# An antibody Fv against a right-handed beta helix protein, mutation by mutation

The target, a right-handed beta helix domain-containing protein from unclassified Methylococcaceae: MYELTVSGDIEIYGYEIAIDDLKGINVQDSYIGRNLIVESNAVRNINLAYNQVGKNIIVKRNDTIASMWVEGNTAGNRVVCKGNIPVPTNNKANFAPKGVEGQCADLI

The starting Fv: VH: QVQLVQSGAEVKKPGASVKVSCKASGYTFTHSSIHWVRQAPGQGLEWMGRIDPEEGRAKYAPRLQDRVTMTRDTSTSTVYMELSSLRSEDTAVYYCARHKKRKIDYWGQGTTVTVSS VL: DVVMTQSPLSLPVTLGQPASISCKSSQSLVDYGGVTFLNWFQQRPGQSPRRLIYEASKRSSGVPDRFSGSGSGTDFTLKISRVEAEDVGVYYCMQNLLSPFTFGQGTRLEIK

The predicted pose of the binder on its target:
Amino acid sequence: MYELTVSGDIEIYGYEIAIDDLKGINVQDSYIGRNLIVESNAVRNINLAYNQVGKNIIVKRNDTIASMWVEGNTAGNRVVCKGNIPVPTNNKANFAPKGVEGQCADLI
Amino acid sequence: QVQLVQSGAEVKKPGASVKVSCKASGYTFTHSSIHWVRQAPGQGLEWMGRIDPEEGRAKYAPRLQDRVTMTRDTSTSTVYMELSSLRSEDTAVYYCARHKKRKIDYWGQGTTVTVSS
Amino acid sequence: DVVMTQSPLSLPVTLGQPASISCKSSQSLVDYGGVTFLNWFQQRPGQSPRRLIYEASKRSSGVPDRFSGSGSGTDFTLKISRVEAEDVGVYYCMQNLLSPFTFGQGTRLEIK
Repeated sequence: MYELTVSGDIEIYGYEIAIDDLKGINVQDSYIGRNLIVESNAVRNINLAYNQVGKNIIVKRNDTIASMWVEGNTAGNRVVCKGNIPVPTNNKANFAPKGVEGQCADLI
Repeated sequence: QVQLVQSGAEVKKPGASVKVSCKASGYTFTHSSIHWVRQAPGQGLEWMGRIDPEEGRAKYAPRLQDRVTMTRDTSTSTVYMELSSLRSEDTAVYYCARHKKRKIDYWGQGTTVTVSS
Repeated sequence: DVVMTQSPLSLPVTLGQPASISCKSSQSLVDYGGVTFLNWFQQRPGQSPRRLIYEASKRSSGVPDRFSGSGSGTDFTLKISRVEAEDVGVYYCMQNLLSPFTFGQGTRLEIK
């Protein structure tokens, strides 16, 4: 997903790839009017980068064999990362007035 | 002053199990993962796996996944690595190390496990 | 698995002279944002490993500036501009991009 505009929620849940599949989850440079929820996925990598999200960014219980990026996002409420493997990383700070929390607390 | 303090040396027979502890201090325990790395005598380093302490989820090296289990106790800020069905090839120094973002930045002192008949 | 290949495996060096250690990965270690997931560790005799370099070229806090890392993609180099007696030990490259994380075989640096 790249340069999207969505008025409601985006929810990416339960996506599992075969062992030899090299596909990941990418949500980049997008505007999301409510929540961005990425939860319980088993994929190659996850990149949530440079998004504007009206409410919360929620990243929970995802499993990647490669990288997990949560970077440069602006959320209206919170960014919450919990139970992910690996722990998410960034180069650019995330911003959320009600907190950047859990595994992502130091990505500010 | 991040510290990782490991349990003492162990001597085991083939077929037994060993459980090594790693107590973390000086940082928020649930905000970083703990990795386990071992080193056989005169050999290089081998990554065994990791645990993310908040929910206790772990991922293991495929070569060891059938025999290794990693757990944690958040009330004592301690992670555990258990290796079962021990073989002489499992004789090594076992290290825990903190991984934060893209850095493995602090290592425990190591725990020597000797497997002999 | 990503195979990490170091050379040389044994490196005798005269005090005060430069040293150079090569590390090659079986696939690119560059990810999103152009970040390179390559690390160098030093293990002095009888001690735990110590991180020297992360992200291919960034020195860890407290590491002398005579240590430098370079390279990108699959070819990496650790350099010591002037070897000191305290630099004796084994040096490992390690990738932390893809699970399982993997180390090079190690390069034993000795003073001759």

At the site, the light chain covered target Asn45, Asn47 and Trp69 on the strands, plus the loop from Ile65 to Ser67. Heavy CDR2 lay against target Arg61, Asp63 and Lys82 to Pro86, while heavy CDR3 reached target Thr89 to Asn91, Asp106 and Leu107. Numbering is sequential along each chain, and antibody residues are marked heavy or light.

All structures and binding effects here were computed, and none was measured. Each mutant was compared with the parent sequence, meaning the best design up to that point, and only improvements were carried forward.

## Phenylalanine in place of heavy Lys101

For phenylalanine in place of heavy Lys101, the prediction was reduced binding. This CDR3 lysine had hydrogen-bonded to target Asn90 and rested against Leu107. The mutant could not be placed reliably on the target, so the cause is uncertain, but a phenyl ring cannot supply that bond.

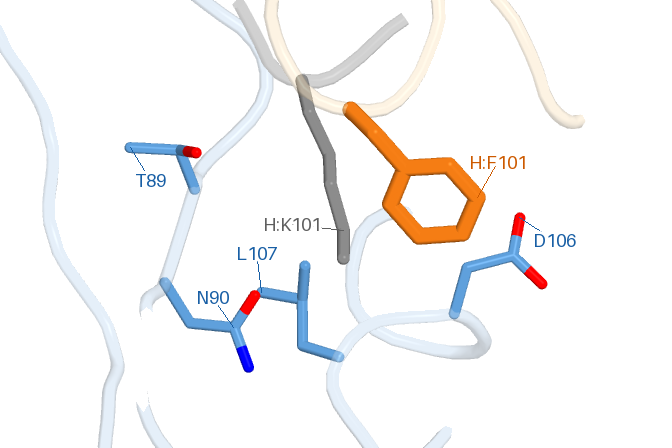
Phenylalanine (orange) in place of heavy Lys101 (gray), overlaid on the parent's pose, with target Thr89, Asn90, Asp106 and Leu107 in blue. Here and below, any dashes link polar atoms that lie close in one sampled model; some don't hold up in repeat predictions, and the text doesn't count them.

## Glutamine in place of heavy Ser32

With glutamine in place of heavy Ser32, the Fv was predicted to bind more strongly, and this became the parent sequence. The CDR1 serine had made no lasting contact, whereas the longer amide reached target Asp106 with a hydrogen bond, a likely source of the gain. Heavy Glu55 also gained a salt bridge to target Lys82, and heavy Arg102 met target Trp69.

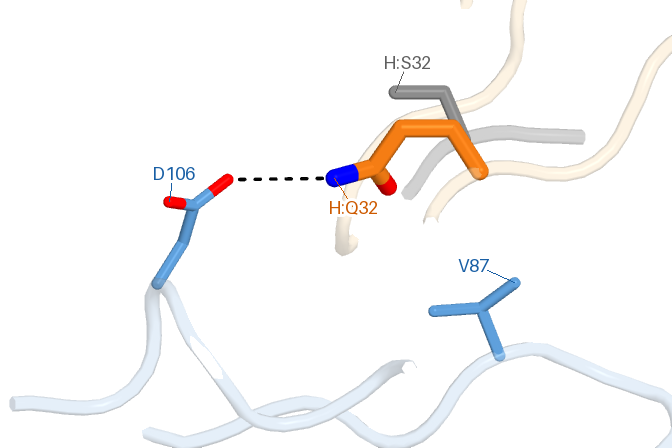
Glutamine in place of heavy Ser32, with target Val87 and Asp106.

## Histidine in place of heavy Lys59

The mutant with histidine in place of heavy Lys59 was expected to bind about as well as the parent sequence. Histidine still lay against target Asp63 and Ile85 but lost the salt bridge to Asp63, suggesting that this charge pair contributed little.

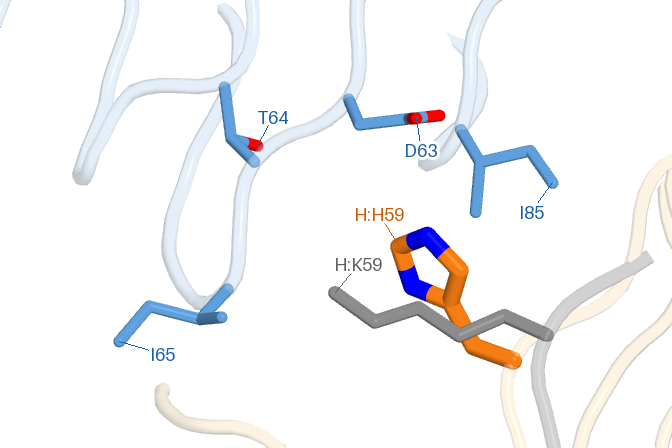
Histidine in place of heavy Lys59, with target Asp63, Thr64, Ile65 and Ile85.

## Histidine in place of heavy Arg102

For histidine in place of heavy Arg102, the prediction was essentially unchanged binding. Arginine had hydrogen-bonded to target Thr89, Asn91 and the Asn90 backbone, and touched Trp69. Histidine engaged only Thr89, through packing and both backbone and side-chain hydrogen bonds, which apparently sufficed.

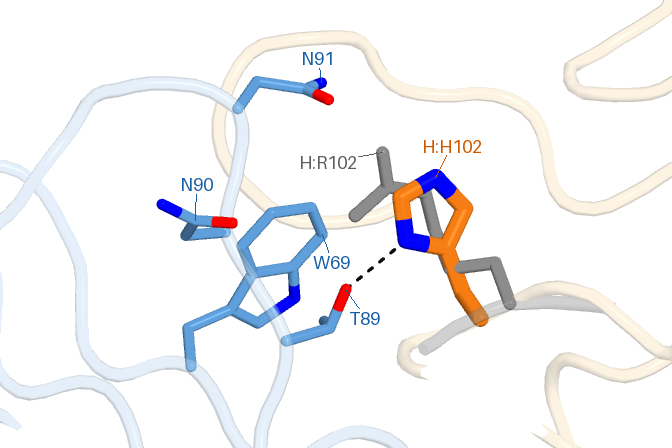
Histidine in place of heavy Arg102, with target Trp69, Thr89, Asn90 and Asn91.

## Tyrosine in place of heavy Arg57, leucine in place of light Tyr32

With tyrosine in place of heavy Arg57 and leucine in place of light Tyr32, modelled binding was far weaker. The arginine had bonded to the target Gly83 backbone and touched Ile85, and the light-chain ring had covered target Asn47 and Trp69. No dependable complex emerged, and the pair alone could not show how the blame divided.

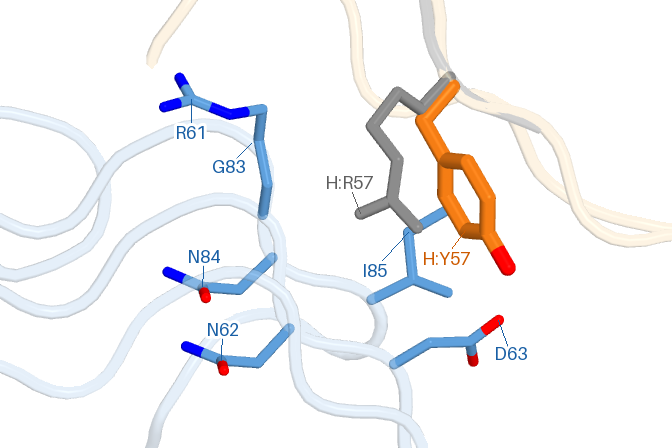
Tyrosine in place of heavy Arg57, overlaid on the parent's pose, with target Arg61, Asp63, Gly83 and Ile85.

## Leucine in place of heavy Arg50, tyrosine in place of light Gly33

The mutant with leucine in place of heavy Arg50 and tyrosine in place of light Gly33 was expected to bind far more tightly, and both mutations were kept. Leucine retained the contact with target Ile85, lost Pro86, and removed a charge from beside these nonpolar residues. Where glycine had offered no stable contact, tyrosine lay across target Asn47, Trp69 and Glu71 and hydrogen-bonded to Asn47. Either change could have helped, and neither was tried alone.

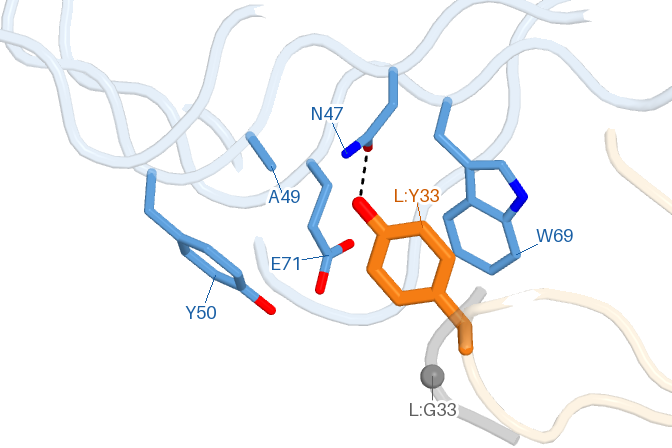
Tyrosine in place of light Gly33, with target Asn47, Trp69 and Glu71.

## Isoleucine in place of heavy Lys101

For isoleucine in place of heavy Lys101, the prediction was sharply reduced binding. Lysine had run along target Thr89 and Leu107 and bonded to Asn90, while the mutant found no convincing placement. As with phenylalanine, a hydrophobic group seemed a poor substitute for a flexible chain with a charged tip.

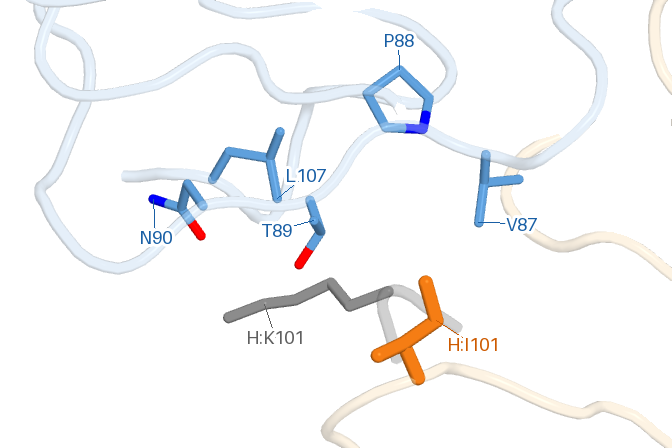
Isoleucine in place of heavy Lys101, overlaid on the parent's pose, with target Thr89, Asn90 and Leu107.

## Tyrosine in place of heavy Arg57 alone

With tyrosine in place of heavy Arg57 as the only mutation, the Fv was predicted to bind more weakly. Arginine had lain against target Arg61 and bonded to the Gly83 backbone. Tyrosine instead touched target Asp63 and Ile85 and hydrogen-bonded to Asp63. That apparently did not make up for the backbone bond, or perhaps for a positive charge near the aspartate.

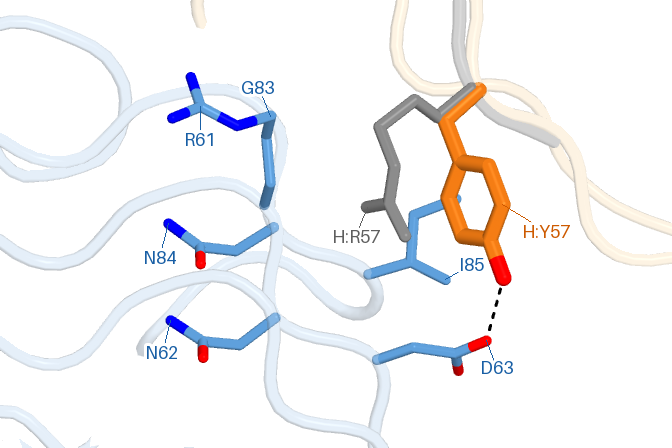
Tyrosine in place of heavy Arg57, with target Arg61, Asp63, Gly83 and Ile85.

## Glutamate in place of heavy Asp52

The mutant with glutamate in place of heavy Asp52 was expected to bind more tightly and became the parent sequence. Both acids sat against target Gly83 and Ile85, so their own contacts did not explain the difference. Heavy His99 newly touched target Val87, so the extra methylene may have let the loops settle differently.

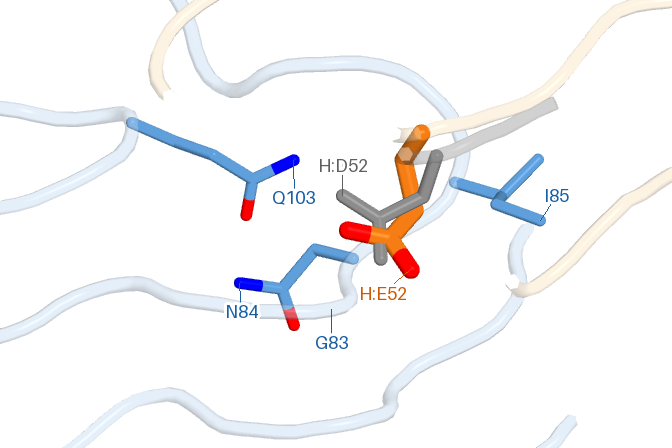
Glutamate in place of heavy Asp52, with target Gly83, Asn84, Ile85 and Gln103.

## Tyrosine in place of heavy Arg102

For tyrosine in place of heavy Arg102, the prediction was a large loss of binding. The ring still rested on target Thr89, but the hydrogen bonds to Thr89, Asn90 and Asn91 all disappeared. Since histidine had been tolerated while bonding only to Thr89, this loop probably needed at least some polar anchoring, though tyrosine's bulk may also have mattered.

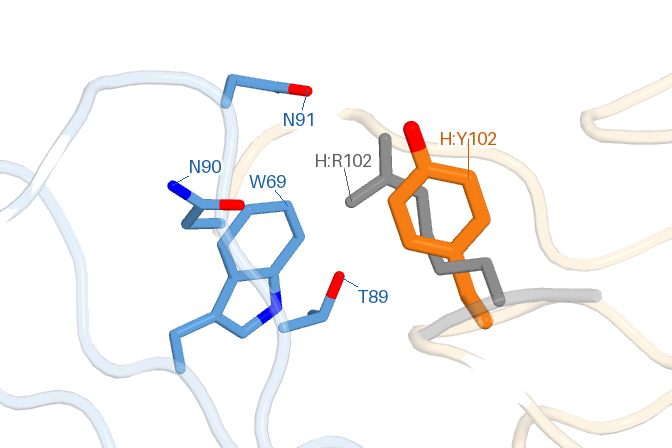
Tyrosine in place of heavy Arg102, with target Trp69, Thr89, Asn90 and Asn91.

## Threonine in place of light Ser99

With threonine in place of light Ser99, modelled binding was about as strong as before. This CDR3 position kept its main-chain hydrogen bond to the target Ile65 backbone. Threonine added a second bond to that backbone, without evident benefit.

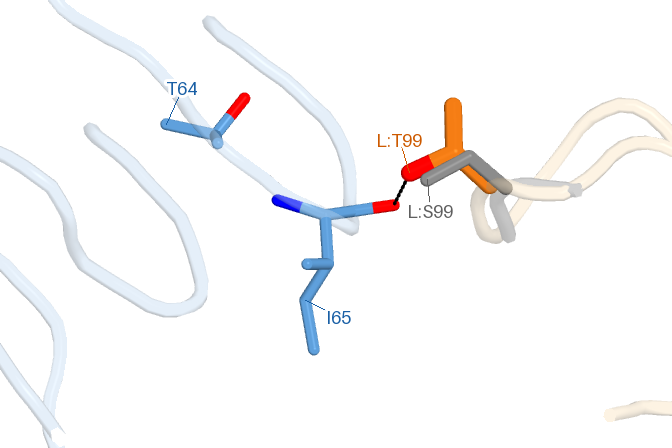
Threonine in place of light Ser99, with target Thr64 and Ile65.

## Leucine in place of light Asp31

The mutant with leucine in place of light Asp31 was expected to bind less tightly than the parent sequence. A hydrogen bond to target Trp69 gave way to packing against Asn45. Light Tyr32 and Phe37 gained contacts, yet these did not compensate, suggesting that a greasy side chain suited this partly polar spot poorly.

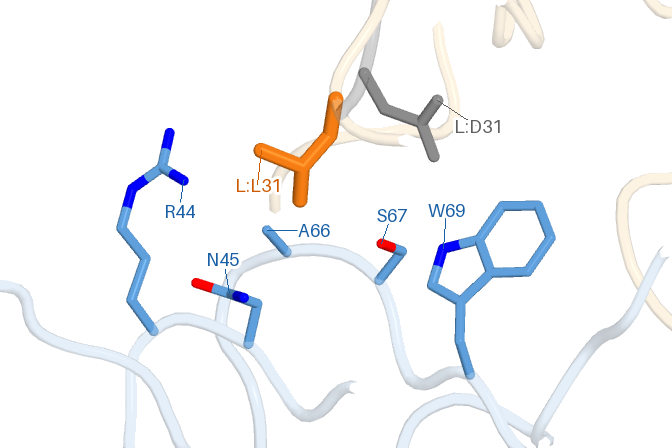
Leucine in place of light Asp31, with target Asn45, Ser67 and Trp69.

## Threonine in place of heavy Lys101, arginine in place of light Asp31

For threonine in place of heavy Lys101 together with arginine in place of light Asp31, the prediction was greatly reduced binding. Lysine had bonded to both the side chain and backbone of target Asn90, and aspartate to target Trp69. The mutant gave no trustworthy structure. Its outcome echoed the other replacements of this lysine, but the light-chain charge reversal could also have contributed.

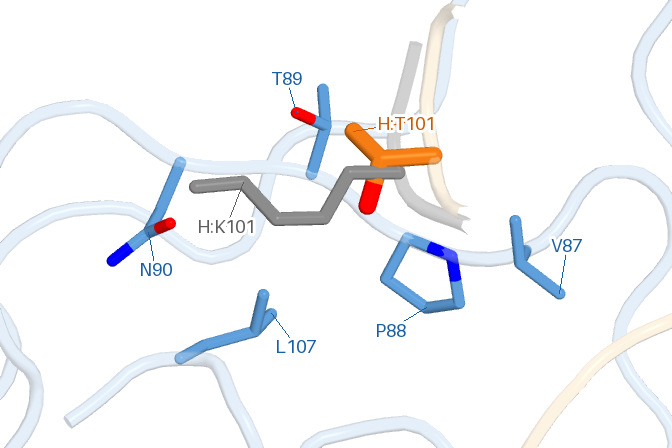
Threonine in place of heavy Lys101, overlaid on the parent's pose, with target Thr89, Asn90 and Leu107.

## Leucine in place of light Ser99

With leucine in place of light Ser99, the Fv was predicted to bind more strongly, and the mutation was kept. The main-chain bond to target Ile65 survived, and leucine now also nestled against that residue. Given threonine's neutral result, hydrophobic contact seemed more useful here than another hydrogen bond.

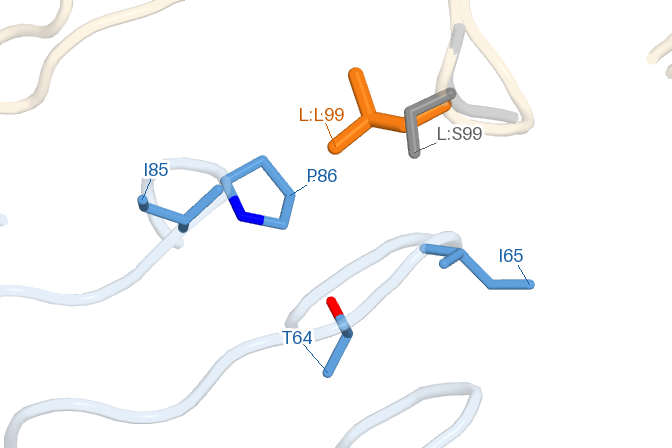
Leucine in place of light Ser99, with target Thr64, Ile65, Ile85 and Pro86.

## Histidine in place of light Tyr33

The mutant with histidine in place of light Tyr33 was expected to bind about as well as the parent sequence. It preserved the hydrogen bond to target Asn47 and the contact with Trp69, while losing the packing against Asn47 and Glu71. A smaller polar ring apparently did the essential work.

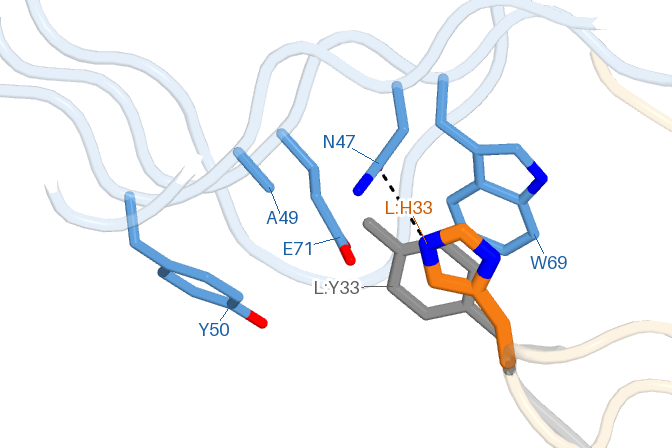
Histidine in place of light Tyr33, with target Asn47, Trp69 and Glu71.

## Tryptophan in place of light Leu97

For tryptophan in place of light Leu97, the prediction was no real change in binding. Leucine had only grazed target Ile65, Ala66 and Ser67, and tryptophan merely brushed these and Arg44. The added bulk seemed to find no surface to settle on.

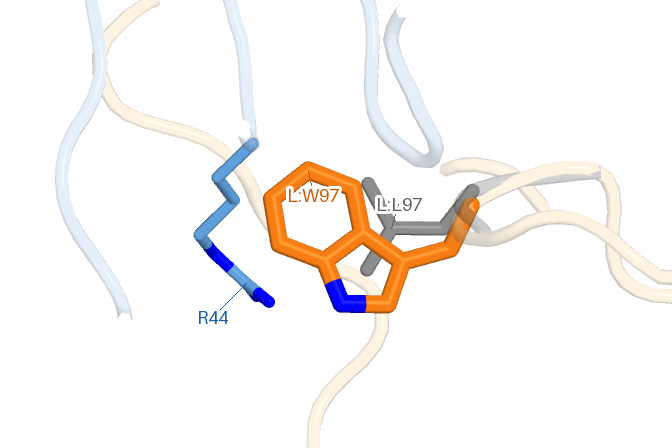
Tryptophan in place of light Leu97, with target Arg44.

## Asparagine in place of light Asp31

With asparagine in place of light Asp31, computed binding stayed about the same. The hydrogen bond to target Trp69 was lost, leaving glancing contacts with Ser67 and Trp69. Neither that bond nor the charge therefore looked essential, and leucine's earlier penalty more likely reflected its nonpolar character.

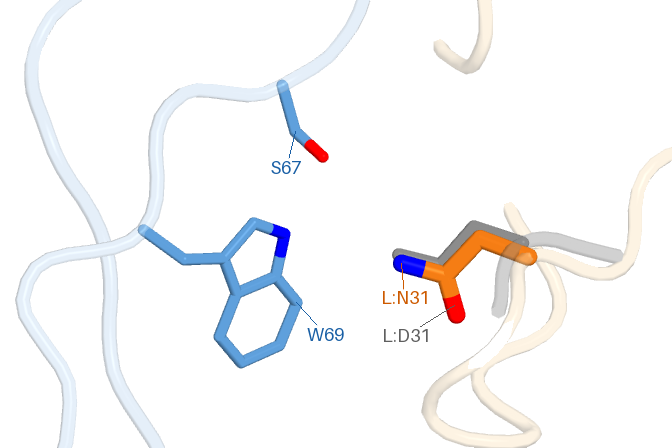
Asparagine in place of light Asp31, with target Ser67 and Trp69.

## Arginine in place of light Tyr32

The mutant with arginine in place of light Tyr32 was expected to bind much like the parent sequence. Both side chains leaned on target Asn47, a contact that apparently did not require an aromatic ring.

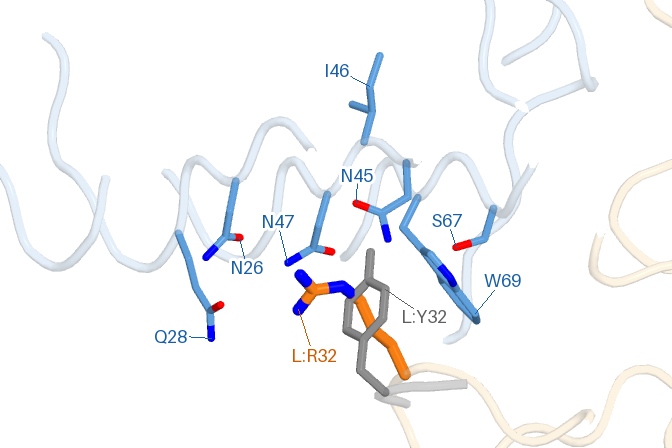
Arginine in place of light Tyr32, with target Gln28, Asn45, Asn47 and Trp69.

## The resulting Fv and the target's preferences

The best-ranked sequence: VH: QVQLVQSGAEVKKPGASVKVSCKASGYTFTHQSIHWVRQAPGQGLEWMGLIEPEEGRAKYAPRLQDRVTMTRDTSTSTVYMELSSLRSEDTAVYYCARHKKRKIDYWGQGTTVTVSS VL: DVVMTQSPLSLPVTLGQPASISCKSSQSLVDYYGVTFLNWFQQRPGQSPRRLIYEASKRSSGVPDRFSGSGSGTDFTLKISRVEAEDVGVYYCMQNLLLPFTFGQGTRLEIK

It carried heavy Gln32, Leu50 and Glu52 with light Tyr33 and Leu99. Its interface was modelled with confidence, and it was predicted to bind far better than the starting Fv.

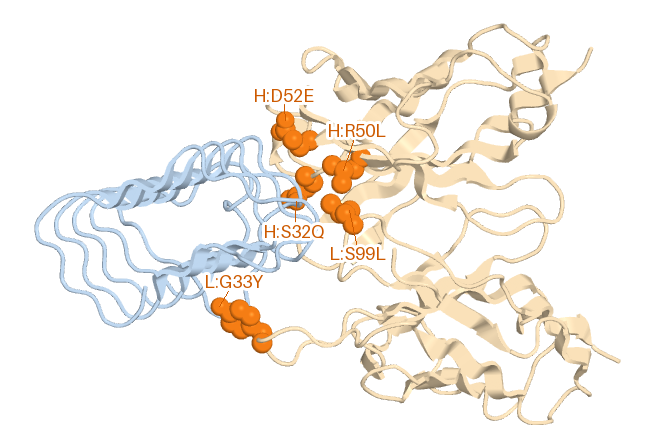
The whole final complex, with the target pale blue, the Fv pale orange and the side chains that differ from the start as orange spheres.

On the heavy chain, the predictions favored polar side chains reaching into the target's loops: lysine at 101 for target Asn90, arginine or histidine at 102 for target Thr89, arginine at 57 for the target Gly83 backbone, and glutamine at 32 for target Asp106. Beside target Ile85, they preferred glutamate to aspartate at heavy 52.

On the light chain, they favored leucine at 99 against target Ile65 and a small polar residue at 31. The largest predicted gain came jointly from leucine at heavy 50, against target Ile85, and a hydrogen-bonding ring at light 33, over target Asn47 and Trp69. Heavy 59, light 32 and light 97 each tolerated the one substitution tried there alone.

The predictions argued against hydrophobic replacements for heavy Lys101, tyrosine at heavy 57 or 102, and leucine at light 31.